# A nanobody interface on a Rhodobacterales DNA-binding protein

The site on this DNA-binding protein from Rhodobacterales posed a problem of mixed chemistry. Leucine, isoleucine and methionine side chains lay among acidic and basic residues, so a binder had to cover nonpolar surface without stranding charges away from water or a polar partner.

Target sequence: MARRADVRRVKLHRSYTLEQLADLSGVTIGTVRRWCKAGLPCLTDARPFLVEGRKFKLFHAEKLAVAKTKLQPFEVYCLGCKKPRVPQPGLVDFEPMGATRARIMAICPACTRMTRRIIRRDDLRKWAVKFGFAINTREDA

Starting nanobody: QVQLVESGGGLVQAEGSLRLSCLVSGDISSTYILGWYRQAPGKQREFVARIWGSGRTNYADSVRGRFTISKDNSKKTLYLQMGSLQPEDTAVYYCRLLSYYDYWGQGTQVTVSS

Predicted complex (target, then binder):
Amino acid sequence: MARRADVRRVKLHRSYTLEQLADLSGVTIGTVRRWCKAGLPCLTDARPFLVEGRKFKLFHAEKLAVAKTKLQPFEVYCLGCKKPRVPQPGLVDFEPMGATRARIMAICPACTRMTRRIIRRDDLRKWAVKFGFAINTREDA
Amino acid sequence: QVQLVESGGGLVQAEGSLRLSCLVSGDISSTYILGWYRQAPGKQREFVARIWGSGRTNYADSVRGRFTISKDNSKKTLYLQMGSLQPEDTAVYYCRLLSYYDYWGQGTQVTVSS
């Protein structure tokens, strides 16, 4: 799908259904659902699922900033610092994303905000060795 | 959307104990990390403890062994059990939720008298 969603018509202080966002931004609802799985904050307590316009616009601005940045191995992009950072050992963890990918979560060593990077599952062991976290499958608590 | 409400602060004698609570309201659509920070008068806000979604914890060296962070997912509540309190632990304690966004509570005062 095209990555050039038009977010100009999305209002900051309004909440939208996934269908409304798809219509307003010119993408499919499947694309919007994929964005929620990829980090777009979605309100899922009740139906219909909602997304705040501010968070939708920020999500896309951040995707653009990350896309313009070439990350080296083991770097994460810090949205607070607006540049790449190498996390500290002990301050990194992960969660699975399906069969082939994982989401790295790390605390920025400079501004202490949470950072994320999606990586291939094949690379997860290298990250675990470098930053000292366990890869054991976690049961949902 | 997300609100953090701390409670449990107050005045306590040195060597005493206190338990802070932080009620998390609202919905978070992805992984989050919960933590406690503190700020003493004239000092910068500093990290105290955090608990990851996996249950793994980190502590500042100054509180390791004396403080315990925990959470109750069914009550959406974060706790900080503080033991062996000293006057140097006097500060405003803040609950923090790190997710796609960064949320802070308003803080609760802890005062440890000598």

Residues were numbered sequentially along each chain, not by an antibody scheme. All structures and changes in binding were predicted computationally, and none was measured. Each variant was made from, and compared with, the incumbent, the best design up to that point. Substitutions always refer to the nanobody.

## CDR1 and the flanking loops

The first variant, S29I with S54W, was predicted to bind much more weakly. S29 had rested against target P41, while S54 in CDR2 had hydrogen-bonded to target D93. The variant could not be placed reliably, but exchanging small hydroxyl groups for bulky hydrophobes may have cost both room and a polar contact.

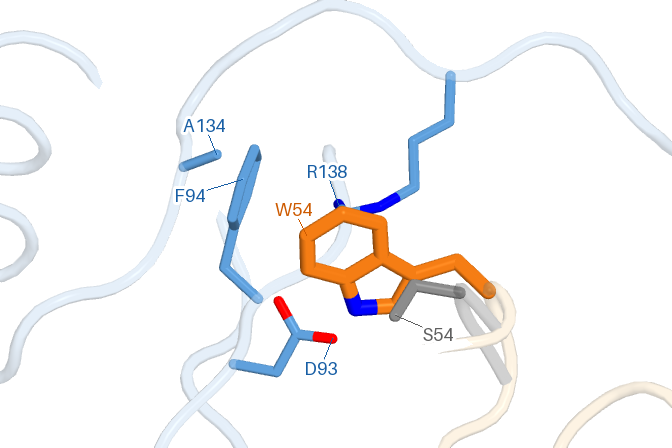
S54W overlaid on the earlier pose near target D93 and R138, with the old side chain gray, the new one orange and target residues blue. The close-ups each come from a single predicted structure, whose polar contacts are dashed; some don't hold up in repeat predictions, and the text doesn't count them.

S29L, Y100L and Y101R together also came out far behind in the prediction, leaving no dependable pose. In CDR3, Y100 had lain against target P41 and F59 and hydrogen-bonded to E62, which a leucine side chain cannot do. Y101 had contacted target K55 and L58, where arginine might have met repulsion.

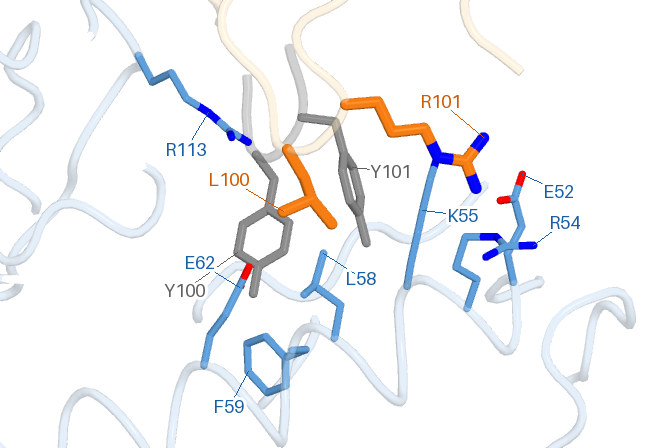
Y100L and Y101R overlaid on the earlier pose, beside target K55, L58, F59 and E62.

With D27E, S30T and G53P, the modelled interface improved. D27 had hydrogen-bonded around target T44 but sat close to the like-charged D45; E27 made no persistent contact, perhaps relieving that repulsion. T30 only grazed target K37, whereas P53 added nonpolar packing on target M105. The contributions could not be separated, and all three passed into the new incumbent.

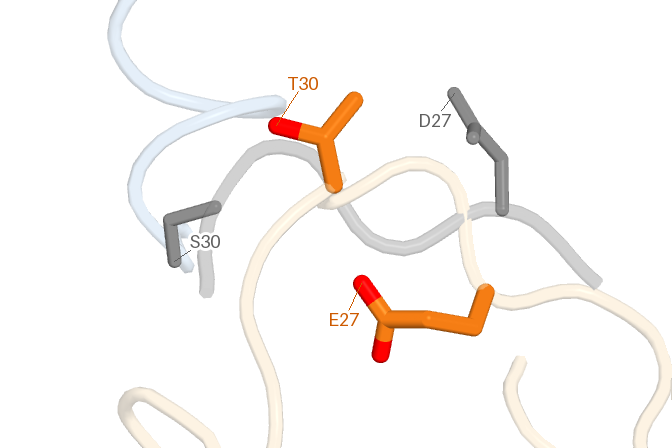
D27E and S30T, with the old binder overlaid on the new pose and no target residue near enough to draw.

A large predicted loss followed G26N, R56F and R96Y, and no credible complex emerged. G26 had bonded through its backbone to target T44, R56 to the target backbone at G90 and V92, and R96 to target T112. Phenylalanine could not reproduce the hydrogen bonds of R56, one possible cause among several.

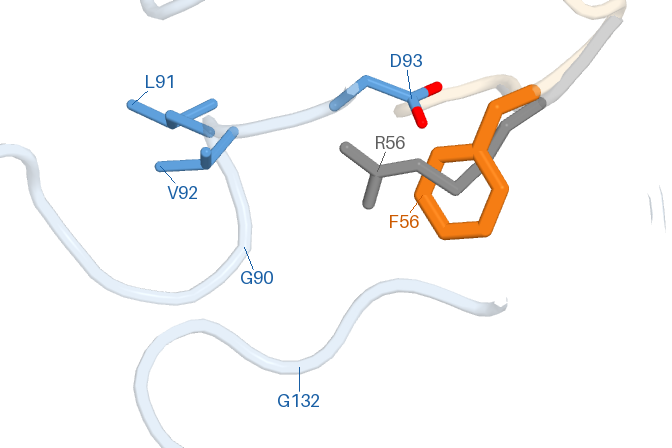
R56F overlaid on the earlier pose, near target G90, V92 and D93.

## CDR3 and its supporting contacts

Combining S29Y, R96L and Y100W made the modelled interface deteriorate sharply. Y29 lost the hydrogen bond to the backbone of target K37, and L96 lost the link to target T112. W100 still lay against target F59 and bonded to the G39 backbone, but gave up the tyrosine's hydrogen bond to E62 and its packing on R116. Elsewhere, T31 lost its bond to target E95.

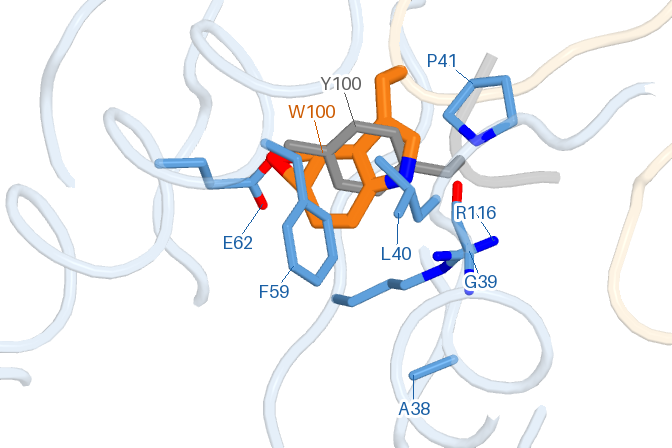
Y100W among target G39, P41, F59, E62 and R116.

The variant carrying R96M, S99V and Y103H was predicted to bind more tightly and became the incumbent. M96 also abandoned target T112, so that contact appeared dispensable. Where S99 had scarcely reached the target, V99 packed against its P41 and K55 and made a backbone hydrogen bond to its R116. H103 hydrogen-bonded to target K55. A compact hydrophobe plausibly suited the proline ring and the lysine's hydrocarbon stem.

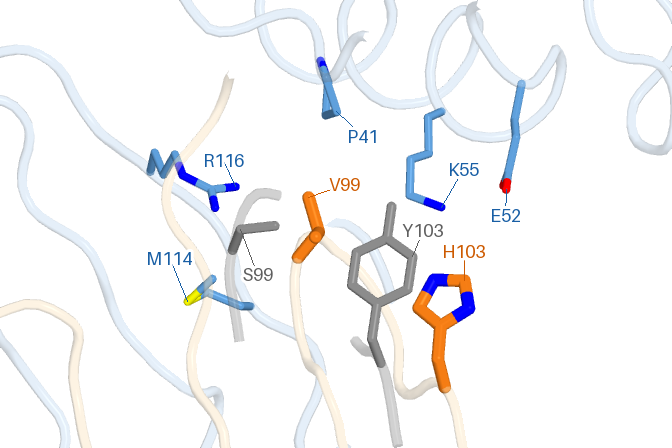
S99V and Y103H beside target P41, K55 and R116.

T31D, W52R and Y100M fell far behind in the prediction, without a convincing pose. T31 had hydrogen-bonded to target E95, which aspartate would be expected to repel. W52 had covered target L91, V92, M105 and I107, a surface chemically ill suited to arginine. Y100 also lost the ring that had packed on target P41, L58 and L79.

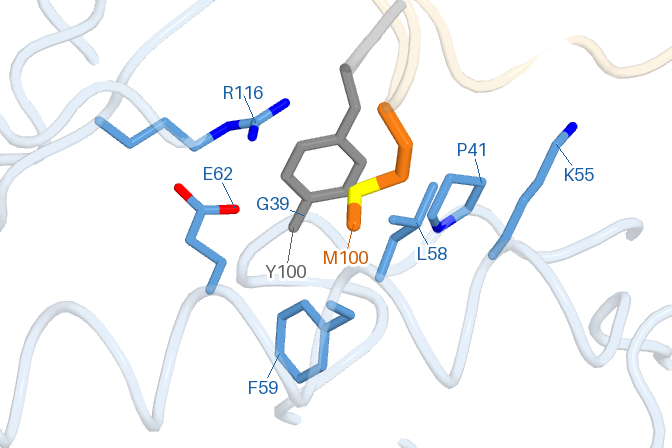
Y100M near target P41, L58 and F59.

Pairing S54D with Y100T brought another large predicted loss. No trustworthy pose was obtained, but aspartate replaced a hydrogen-bond donor to target D93 with a like charge, and threonine was probably too short to cover the tyrosine's site.

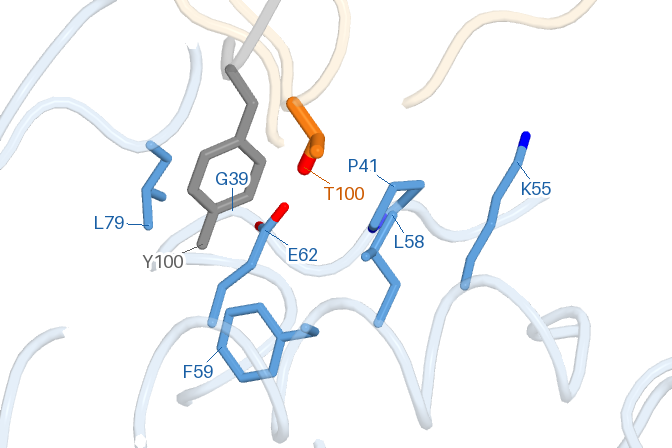
Y100T near target P41, L58 and L79.

S54D returned with Y100R and Y101Q, and predicted binding was again much weaker, with the pose unresolved. Y101 had packed against target R54 and L58, so flexible polar chains replaced both rings around that leucine. The shared S54D could also have contributed to both losses.

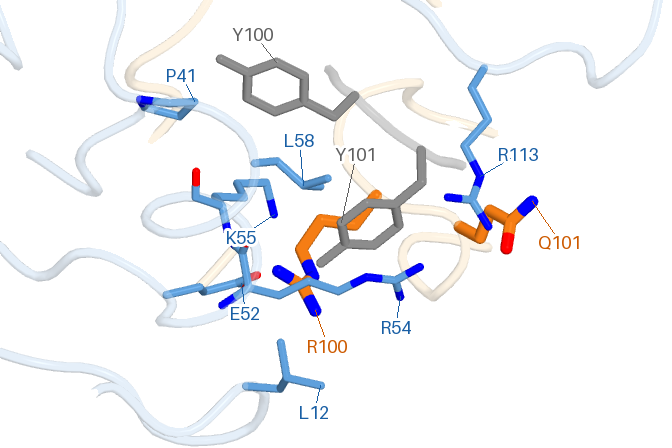
Y100R and Y101Q overlaid on the earlier pose, by target P41, R54, K55 and L58.

The modelled interface deteriorated greatly under T30V, N58H and Y101W, and the binding mode became uncertain. Valine lacked the hydroxyl with which T30 had bonded to the backbone of target G39, and N58 had bonded to that of target G90. Tryptophan kept position 101 aromatic, though perhaps with unsuitable bulk.

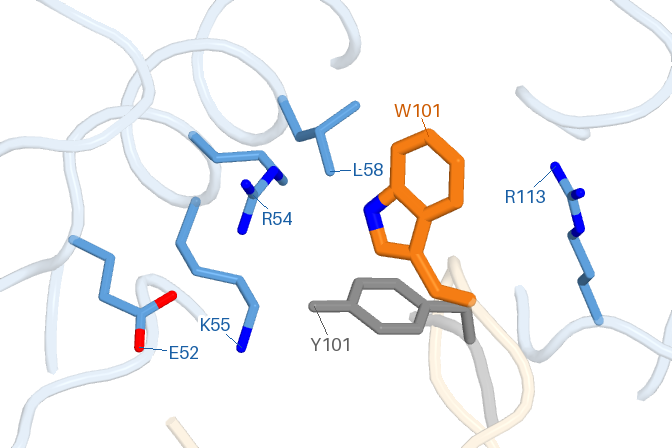
Y101W beside target R54, K55 and L58.

## CDR1 and the neighbouring strands

S29G with N58S came out ahead in the prediction, and both were carried forward. Each gave up hydrogen bonds to the target backbone, at L40 and C42 for S29 and at G90 for N58. However, E27 now hydrogen-bonded to target S15 and packed on L43 instead of D45, while nanobody Q1 bonded to the backbone of target H13. The flexibility of glycine may have let CDR1 settle differently, although its effect was not isolated.

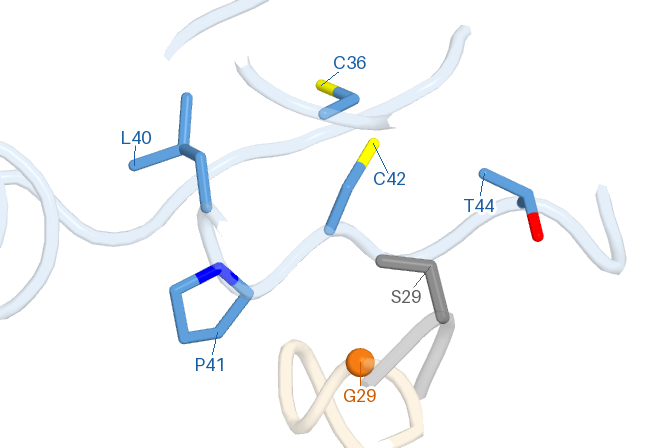
S29G next to target L40, P41 and C42.

Adding G29A and Y32D produced a large predicted loss and no reliable placement. G29 had only brushed target P41 and C42, and Y32 target M114, so these contacts explained little. Alanine might have restricted the loop, or aspartate disturbed its fold.

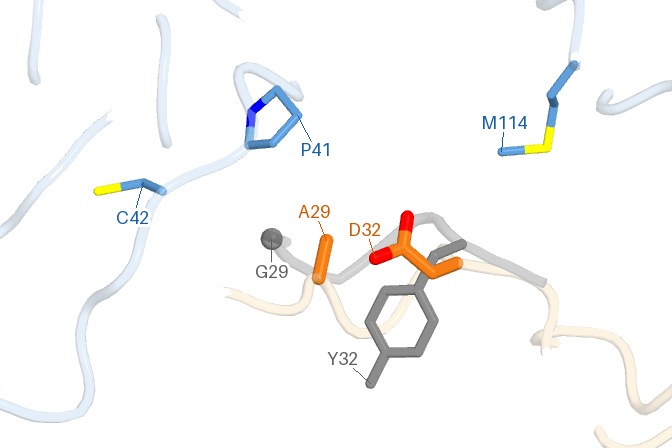
G29A and Y32D overlaid on the earlier pose, near target P41, C42 and M114.

E27M, T31E and V99Q were predicted to weaken binding greatly, and the pose shifted. M27 lost the bond to target S15 and the packing from L50 to E52. T31 had hydrogen-bonded to target E95 and R103, whereas E31 placed a like charge beside E95. Q99 left target P41 and K55 for the stretch from K37 to G39.

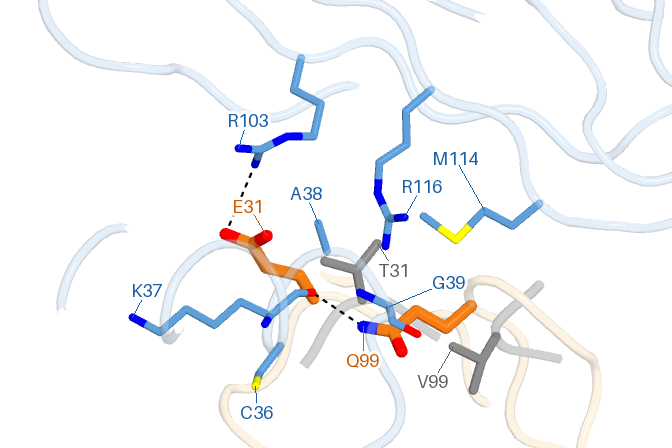
V99Q and T31E with target K37, A38, G39, R103 and R116.

## Hydrophobic surfaces under CDR2 and CDR3

The combination of R50M, W52R and V99D came out far behind in the prediction and had no well-defined pose. R50 had packed on target I107. The other substitutions put charges where W52 had covered the patch around target L91 and M105 and where V99 had met target P41, probably making those positions costly to bury.

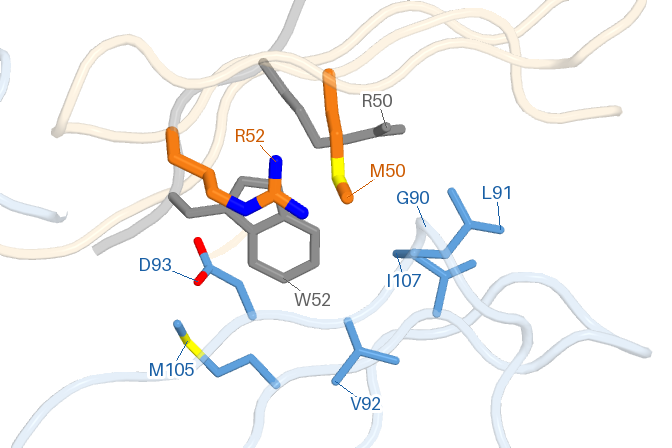
W52R and R50M over target L91, V92, M105 and I107.

With E27Y, R50K and Y101I, the modelled interface deteriorated severely. Y27 bonded through its backbone to target T44 in place of the glutamate's contacts around S15, and K50 barely reached target I107. I101 lay against target R113 instead of R54 and L58, while V99 lost its backbone bond to target R116. New contacts elsewhere evidently did not compensate.

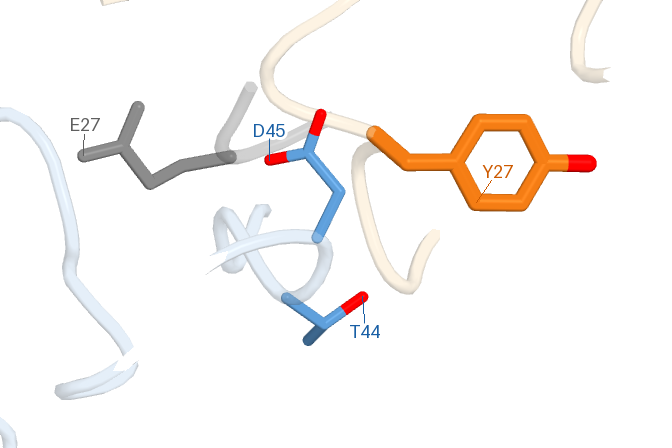
E27Y near target T44 and D45, with the old binder overlaid on the new pose.

The CDR3 variant V99I, Y100Q and Y101L was predicted to bind much more weakly. I99 kept the backbone bond to target R116 but lost the valine's packing. Q100 retained target P41 and F59 but lost L58, R116 and the backbone pairing with M114, and L101 kept only target L58. H103 also released target K55, suggesting that the loop's fit depended on side-chain shape.

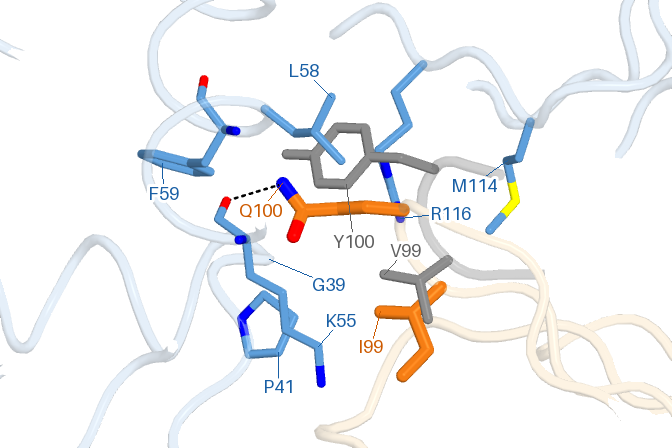
Y100Q and V99I among target P41, K55, L58, F59 and R116.

For G26V, Y100K and H103R, the predicted loss was large and the pose indeterminate. G26 had merely skirted target L43. Lysine removed the ring at position 100, and arginine replaced the histidine bonded to target K55, bringing positive charge to an already basic region.

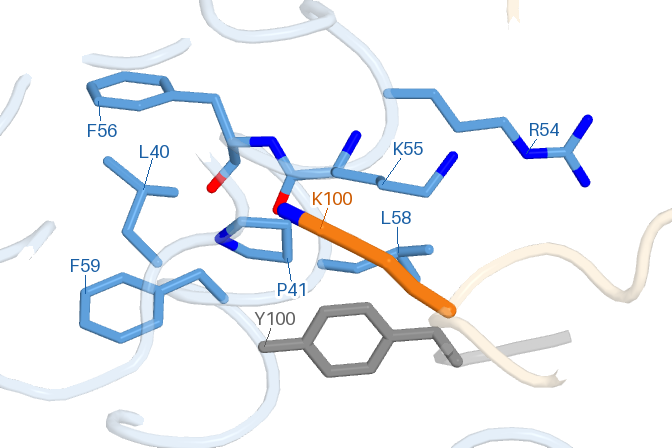
Y100K overlaid on the earlier pose, near target P41, K55, L58 and F59.

## Requirements of the site

The best design overall carried D27E, S29G, S30T, G53P, N58S, R96M, S99V and Y103H. It was predicted to bind much more tightly than the starting nanobody, with a confidently modelled interface.

Its sequence was: QVQLVESGGGLVQAEGSLRLSCLVSGEIGTTYILGWYRQAPGKQREFVARIWPSGRTSYADSVRGRFTISKDNSKKTLYLQMGSLQPEDTAVYYCMLLVYYDHWGQGTQVTVSS

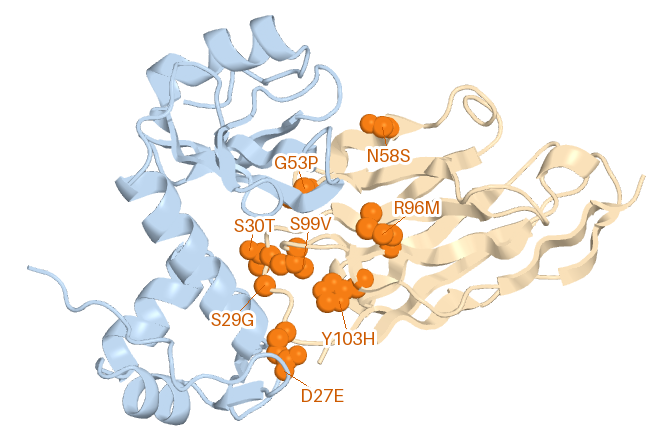
The whole final complex, with the target pale blue, the nanobody pale orange and side chains that differ from the start as orange spheres.

Because substitutions always came in groups, the preferences at individual positions remained inferences. The predictions favored two areas of hydrophobic packing. Nanobody W52, supported by I33, R50, P53 and L98, covered the target surface formed by L91, M105, I107 and M114. Compact V99 and the rings of Y100 and Y101 covered the region around target P41, K55, L58 and F59. Every variant that replaced W52 or either of these tyrosines came out far behind.

Around these areas, the predictions favored small hydroxyl residues opposite acids, with T31 facing target E95 and S54 facing target D93. They also favored glutamate at position 27 for target S15, histidine at 103 for target K55, arginine at 56 for a salt bridge to target D93, and glycine at 29. They disfavored acidic side chains at 31 and 54, bulk at 29, and charges at 52, 99, 100 or 101.